# An Antibody Against a Charged Surface of an SCP2 Domain

A glutamate on a loop of our target, an SCP2 domain-containing protein, stood out at this site, because several residues of the antibody's heavy chain gathered around it. The structures and outcomes we will follow were all computed from modelled interfaces, and none was measured.

The target sequence: MRFGSNEYLQKVKEITNSDEKYEQMVKNEDATYTFIIEPEPEKGVKEGIVLGYSMKNGKMVDIWPGERETDFVISGSYGVWVDLVTGRMGVTSAFLQRKLRIRGEFSRILKLSKPTEYWIQLLRKIPTEFDGVYSKFNIGGES

The starting antibody Fv: VH: QVQLVQSGAEVKKPGASVKVSCKASGYTFTHSAIHWVRQAPGQGLEWMGYIRPEYDYTKYNEKFRGKATMTSDTSASTAYMELSSLRSDDTAVYYCARKGARERTFAYWGQGTTVTVSS VL: DIVMTQSPSTLSASVGDRVTITCKASQDVIDQLAWYQQKPGKAPKLLISDADTLQSGVPSRFSGSGSGTEFTLTISSLQPDDFATYFCQQSAGKPLTFGQGTKLEIK

Structure prediction before any mutation:
Amino acid sequence: MRFGSNEYLQKVKEITNSDEKYEQMVKNEDATYTFIIEPEPEKGVKEGIVLGYSMKNGKMVDIWPGERETDFVISGSYGVWVDLVTGRMGVTSAFLQRKLRIRGEFSRILKLSKPTEYWIQLLRKIPTEFDGVYSKFNIGGES
Amino acid sequence: QVQLVQSGAEVKKPGASVKVSCKASGYTFTHSAIHWVRQAPGQGLEWMGYIRPEYDYTKYNEKFRGKATMTSDTSASTAYMELSSLRSDDTAVYYCARKGARERTFAYWGQGTTVTVSS
Amino acid sequence: DIVMTQSPSTLSASVGDRVTITCKASQDVIDQLAWYQQKPGKAPKLLISDADTLQSGVPSRFSGSGSGTEFTLTISSLQPDDFATYFCQQSAGKPLTFGQGTKLEIK
Repeated sequence: MRFGSNEYLQKVKEITNSDEKYEQMVKNEDATYTFIIEPEPEKGVKEGIVLGYSMKNGKMVDIWPGERETDFVISGSYGVWVDLVTGRMGVTSAFLQRKLRIRGEFSRILKLSKPTEYWIQLLRKIPTEFDGVYSKFNIGGES
Repeated sequence: QVQLVQSGAEVKKPGASVKVSCKASGYTFTHSAIHWVRQAPGQGLEWMGYIRPEYDYTKYNEKFRGKATMTSDTSASTAYMELSSLRSDDTAVYYCARKGARERTFAYWGQGTTVTVSS
Repeated sequence: DIVMTQSPSTLSASVGDRVTITCKASQDVIDQLAWYQQKPGKAPKLLISDADTLQSGVPSRFSGSGSGTEFTLTISSLQPDDFATYFCQQSAGKPLTFGQGTKLEIK
């Protein structure tokens, strides 16, 4: 399924809500997120992606395309997001290298860093098709 | 586009209360918090807190806890801020504001409501 | 609380001048810093978000820079419309806090 499509977003919600370890990691840290995936037209990614979701009591209660006001806003280029989702780069490394911009209350960002690394590993279970030059990194299905 | 329209100026005596309204339009009211910001005469800006209409959550700057009460009416797309036990040093302009989603800063402001507390 | 300290408090300059206003944070805010313009009797207007991102409809003579604890707002060629008070604001910690303001007076 195409990265950032409505089908992809629904699968993200399903996989997130099926994982008991992640649920326990975040059950006391209700938060809302916006992810901004910036286009790279020169690499065949002509349009960006904006999505958001809401976590409450360890469950994803809503996921949506587009912009809403959220507790955290995370932005980076499409290729950085491909590297994160495929495991070629860690979230902390991307932040320290200025490849991700993270907005929100810093004390909460620190609490969420380890759960976020784990959550991105869950996304690798989703069969994912990337655009442009990044299609060489497509993710097949996992058991 | 996005508009925040506040209720008119108020003159109050010490000990009274006042309720300022902020009517929102041009967006889905439950998708953004309404923040309140105070500006005393000739002074800077102070963040007072916010209400998130979707979850009915409030967050207060501790300085204003017990002084300010923030509520909303989703059916009217309106946020409210009530100030209790007014003192002369509560005289200020009170703004409602909304963040832009990507800016995460106050991209939209109401026109302000002047509250004057005098004996 | 994260204290935001602006300098100068008042700045007098002529049309065409390059002006710089500084803002210091008492703690590292990385780039969660905004700049606002406020004219008498009006609500603040957002000029710059994320330390250096110019808002739509804001003239290109405005720019922001800095990260961590020190930030600057620059007006490259001052225009008569730029007479106002300028505020910085951090959003990295609660409560959200503003600088005390810089009044820009045009001669």

I will mark antibody residues HC for heavy chain and LC for light chain, numbering sequentially along each chain. That glutamate was target Glu69, in a loop with Glu67, Arg68 and Asp71. The light chain faced target Arg101 and Arg103 on a strand, and Phe106 on a helix. Each mutant was built on the best design so far, the incumbent, and compared with it.

## The CDR2 loops

We begin with LC Asp50→Lys in CDR-L2, where the aspartate formed salt bridges with target Arg101 and Arg103. In terms of predicted binding, this was a large step backward from the starting design. The mutant could not be placed reliably on the target, probably because a positive charge now faced two arginines.

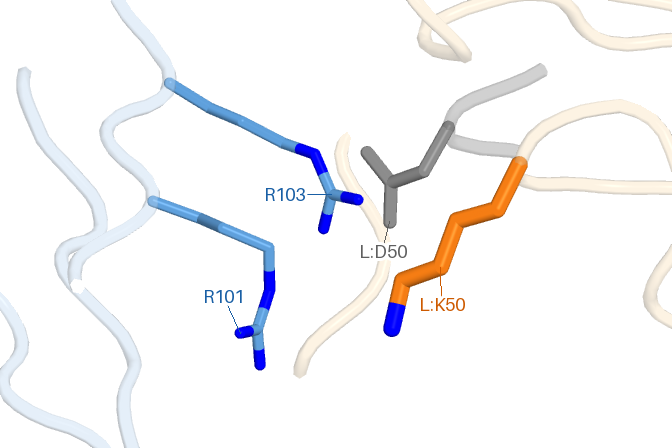
LC Asp50→Lys beside target Arg101 and Arg103, with the old side chain in gray, the new one in orange and target residues in blue. Throughout, dashed lines are the polar contacts of just the one model drawn; some don't hold up in repeat predictions, and the text doesn't count them.

In CDR-H2, HC Arg52 formed a salt bridge with target Asp71. HC Arg52→Glu was tried, and modelled binding dropped steeply. No trustworthy complex emerged, but turning an ion pair into two facing carboxylates is a likely cause.

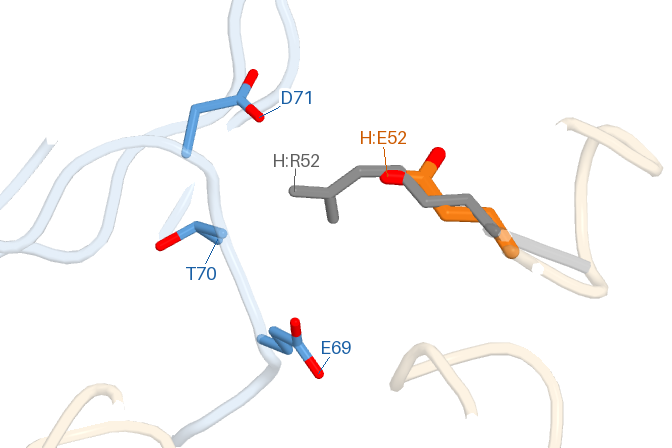
HC Arg52→Glu with target Glu69, Thr70 and Asp71.

HC Tyr57→Thr, in the same loop, replaced a tyrosine that had no consistent contact with the target. The substitution boosted predicted affinity, and this mutant became the incumbent. Threonine found no regular partner either, so the contacts do not explain the gain.

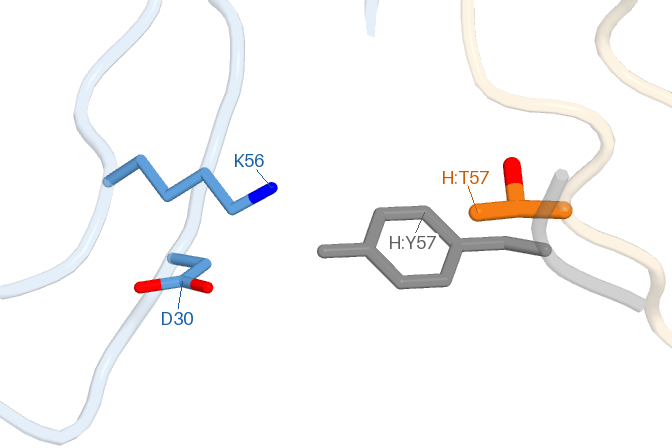
HC Tyr57→Thr with target Asp30 and Lys56.

LC Asp50→Lys then came up on this new background, where the aspartate still bridged target Arg101 and Arg103. Computed binding trailed that of the incumbent. This time we could see the lysine lying against target Arg103, while LC Asp31 lost its salt bridge to target Arg101 and HC Arg104 left target Val73. Both results suggest that these target arginines need an acidic partner.

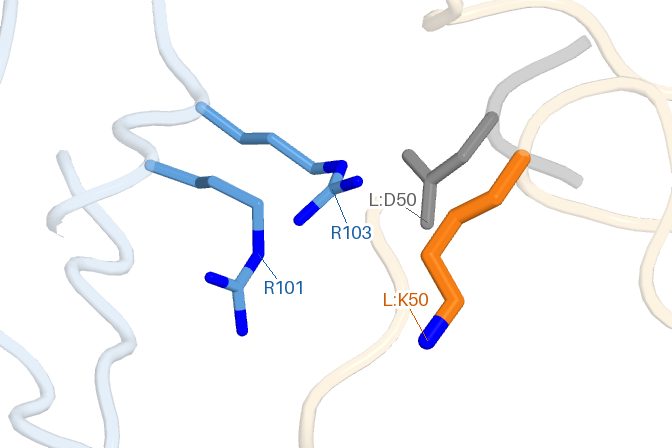
LC Asp50→Lys with target Arg101 and Arg103.

## Around target Glu67 and Glu69

HC Arg102→Asp changed a CDR-H3 arginine that rested on target Ile36 and Glu67 and formed a salt bridge with the latter. Given this substitution, the mutant was expected to fall far short of the incumbent in binding. Its position on the target was uncertain. Aspartate presumably brought the opposite charge from the one Glu67 favored, and too little reach to cover Ile36.

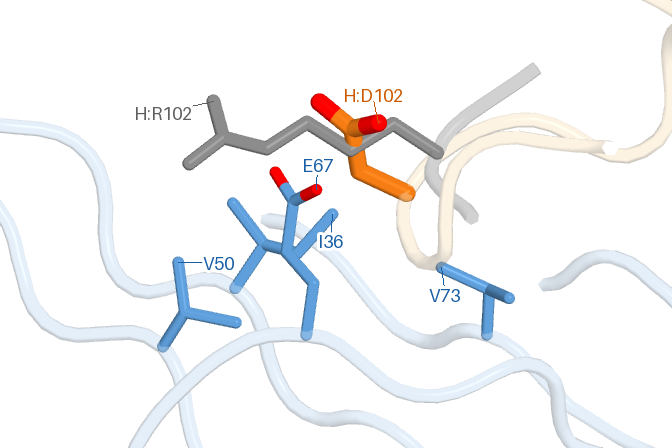
HC Arg102→Asp with target Ile36, Val50, Glu67 and Val73.

HC Ser32→Thr added a methyl group to a CDR-H1 serine that only grazed target Glu69. For modelled binding, it was a step backward. Threonine pressed against Glu69, and HC Arg102 lost contact with target Ile36. HC Arg104 gave up its hydrogen bond to the backbone of target Asp71 and approached the like charges of target Arg101 and Arg103. The extra bulk may have shifted the fit of CDR-H3.

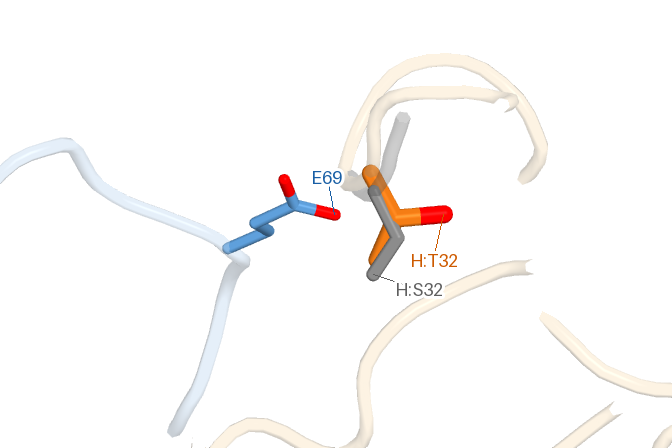
HC Ser32→Thr next to target Glu69.

## Target Phe106 and Arg68

In CDR-L1, LC Ile30 lay against target Phe106. With LC Ile30→Leu, computed binding held steady, and the incumbent stayed. Leucine still met the ring, although LC Gln32 and LC Ala92 no longer packed against it. One hydrophobic side chain apparently served about as well as the other.

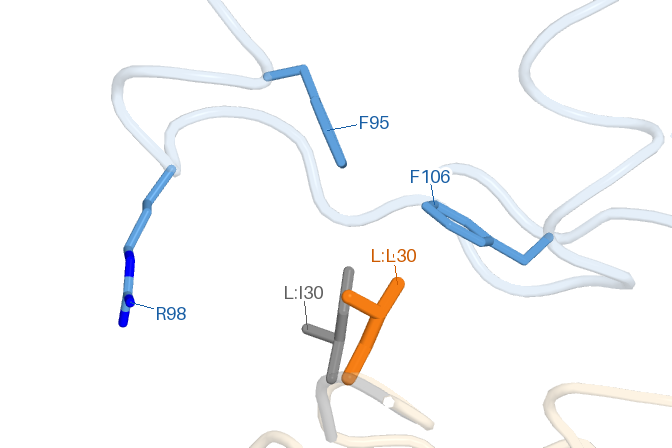
LC Ile30→Leu with target Phe95, Arg98 and Phe106.

Now consider HC His31→Ser in CDR-H1. The histidine leaned on target Arg68 and hydrogen-bonded to it, while its backbone bonded to that of target Glu69. The substitution severely compromised predicted affinity, leaving no dependable structure to inspect. Serine was probably too small to cover the arginine.

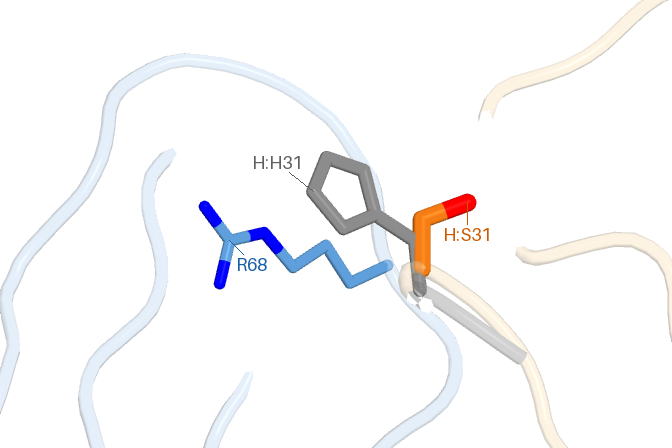
HC His31→Ser beside target Arg68.

HC His31→Gly removed that same side chain from target Arg68 altogether. Predicted binding lagged far behind the incumbent's, again without a reliable placement. Glycine can still make backbone hydrogen bonds, so the two mutants together suggest that the side chain mattered.

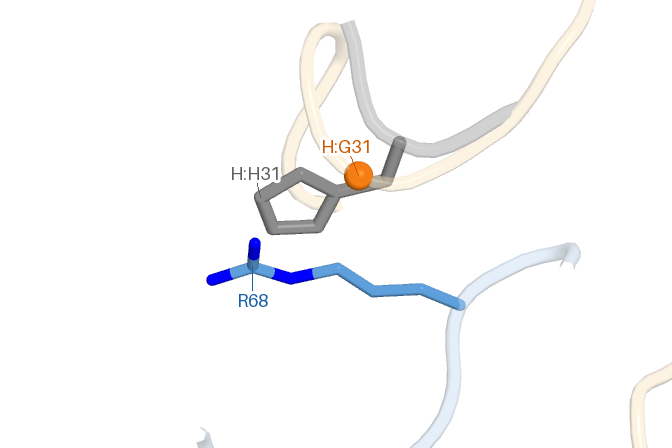
HC His31→Gly beside target Arg68.

## CDR-H3

HC Arg104→Thr shortened a residue that hydrogen-bonded to the backbone of target Thr70 and Asp71 and touched target Val73 and Arg103. The mutant was expected to roughly equal the incumbent in binding, and it was not carried forward. Threonine kept only the contact with Arg103. Perhaps removing a positive charge near the target's arginines offset the lost bonds.

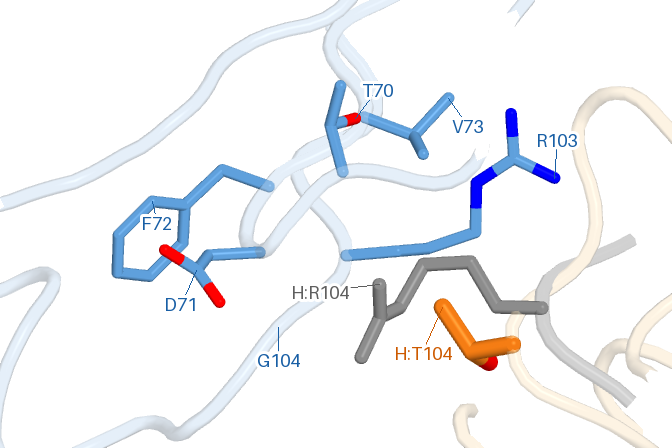
HC Arg104→Thr with target residues including Thr70, Asp71, Val73 and Arg103.

HC Ala101→Tyr put a large ring where an alanine had touched target Glu67. In predicted binding this was an improvement, and the new incumbent carried it alongside HC Tyr57→Thr. Tyrosine stretched along target Glu67, Arg68 and Glu69, and HC Ser32 gained a hydrogen bond to Glu69. Broader coverage of the loop and that added bond probably both helped.

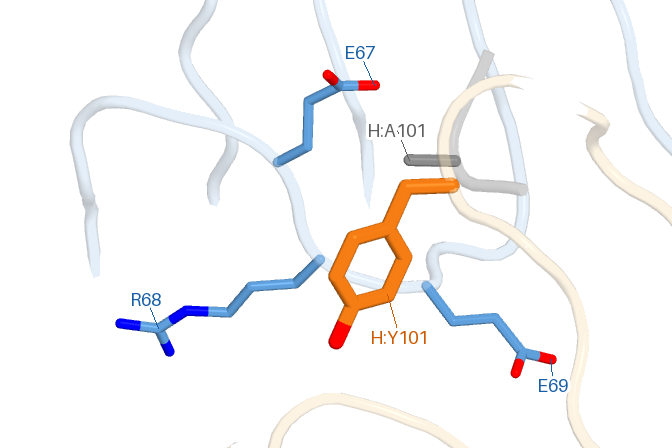
HC Ala101→Tyr with target Glu67, Arg68 and Glu69.

## The CDR1 loops

With HC Ser32 now hydrogen-bonded to target Glu69, HC Ser32→Leu was tried. Binding fell sharply in the model. Leucine touched Glu69 but had no hydroxyl to offer it, and HC Tyr101 lost its own contact with that glutamate. Taken with the threonine result, this suggests a tight space suited to a small polar residue.

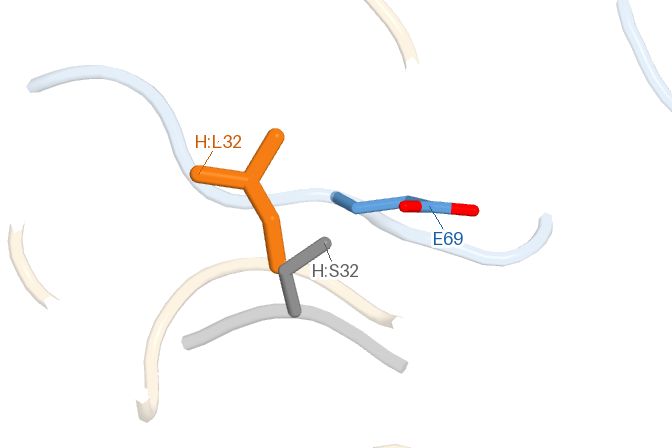
HC Ser32→Leu next to target Glu69.

HC His31→Tyr returned us to the histidine that engaged target Arg68 and the backbone of target Glu69. The substitution spared predicted affinity without improving it, so histidine stayed. Tyrosine retained the packing and the backbone bond but lost the hydrogen bond to Arg68. I infer that what serine and glycine had lacked was mainly a ring's worth of surface against the arginine.

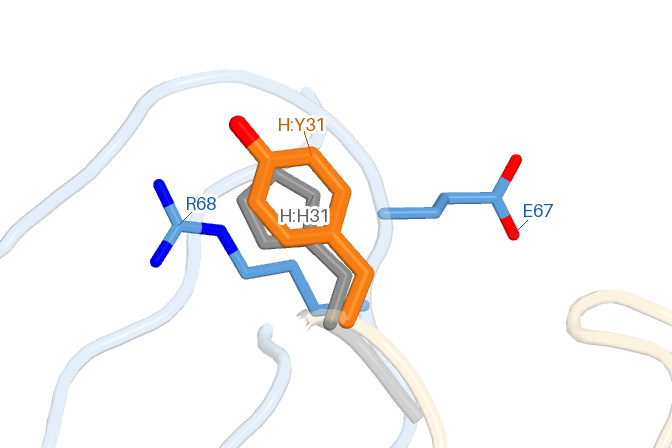
HC His31→Tyr with target Glu67 and Arg68.

LC Ile30→Phe put an aromatic ring in place of the isoleucine touching target Phe106. Modelled binding resembled that of the incumbent, which kept its place. Phenylalanine met the same target residue, as leucine had, so hydrophobic contact seemed to require no particular shape here.

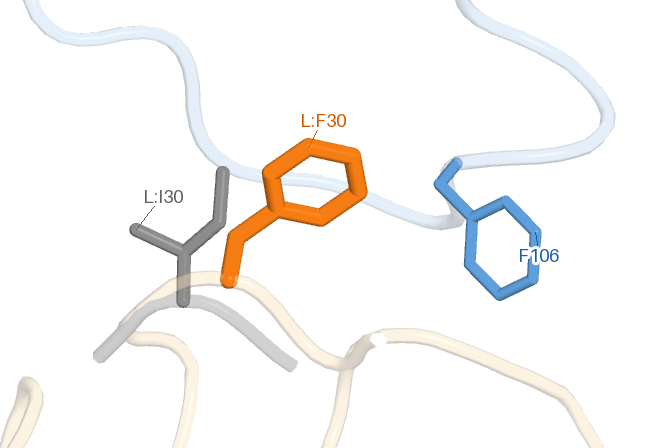
LC Ile30→Phe beside target Phe106.

## The light-chain rim

LC Pro95→Thr altered a CDR-L3 proline with no persistent target contact. This mutant was expected to surpass the incumbent in binding, and it took over. Threonine made no lasting contact itself, but HC Lys59 gained a salt bridge to target Glu105, and HC Arg102 a backbone hydrogen bond to target Arg103. Releasing proline's constraint may have let the chains settle differently.

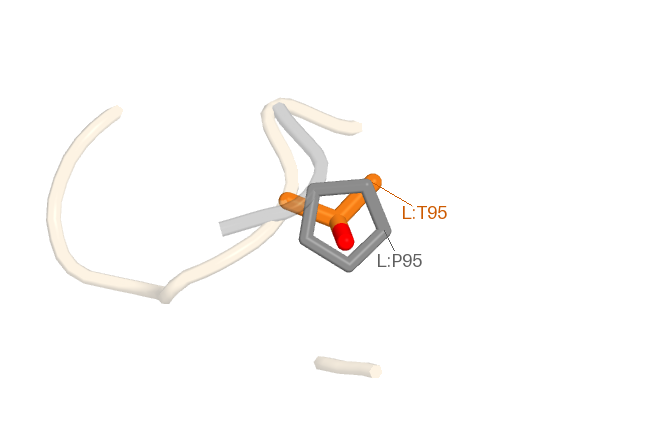
Close-up of LC Pro95→Thr, with no target residue near enough to draw.

LC Asp28→Val replaced a CDR-L1 aspartate that just brushed target Phe106. In computed binding it was neither a gain nor a loss, and it was not kept. Valine also only skimmed the ring, probably from too far away for its hydrophobicity to count.

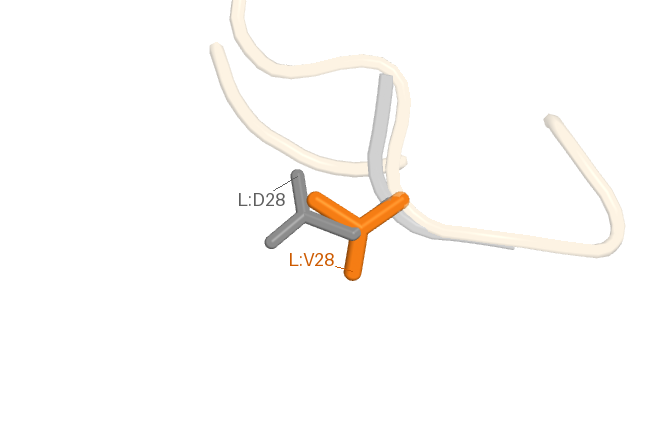
Close-up of LC Asp28→Val, with no target residue near enough to draw.

## The whole interface

The best design overall combined HC Tyr57→Thr/HC Ala101→Tyr/LC Pro95→Thr. It was predicted to bind far better than the start, with a confidently modelled interface.

Its sequence: VH: QVQLVQSGAEVKKPGASVKVSCKASGYTFTHSAIHWVRQAPGQGLEWMGYIRPEYDTTKYNEKFRGKATMTSDTSASTAYMELSSLRSDDTAVYYCARKGYRERTFAYWGQGTTVTVSS VL: DIVMTQSPSTLSASVGDRVTITCKASQDVIDQLAWYQQKPGKAPKLLISDADTLQSGVPSRFSGSGSGTEFTLTISSLQPDDFATYFCQQSAGKTLTFGQGTKLEIK

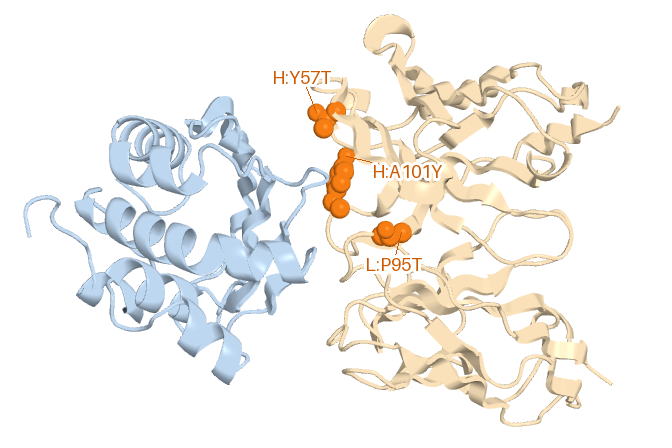
The whole final complex, with the target in pale blue, the antibody in pale orange and the side chains that differ from the start as orange spheres.

So what did this target want from a binder? Around target Glu69, the predictions favored hydrogen bonds from a small HC Ser32, the HC Ala33 backbone and HC His35, although the last two were never varied. They also favored rings lying along that loop: histidine or tyrosine at HC position 31, and tyrosine at HC position 101.

Complementary charges appeared to carry much of the rest, with HC Arg52 opposite target Asp71, HC Arg102 opposite target Glu67, and LC Asp50 opposite target Arg101 and Arg103. Target Phe106 accepted each hydrophobic residue tried at LC position 30, and HC position 104 and LC position 28 tolerated the changes made there. Away from direct contact, threonine was preferred at HC position 57 and LC position 95.

The predictions argued against reversing the binder's charge in those ion pairs, shrinking HC His31, or crowding target Glu69 with a larger side chain at HC position 32.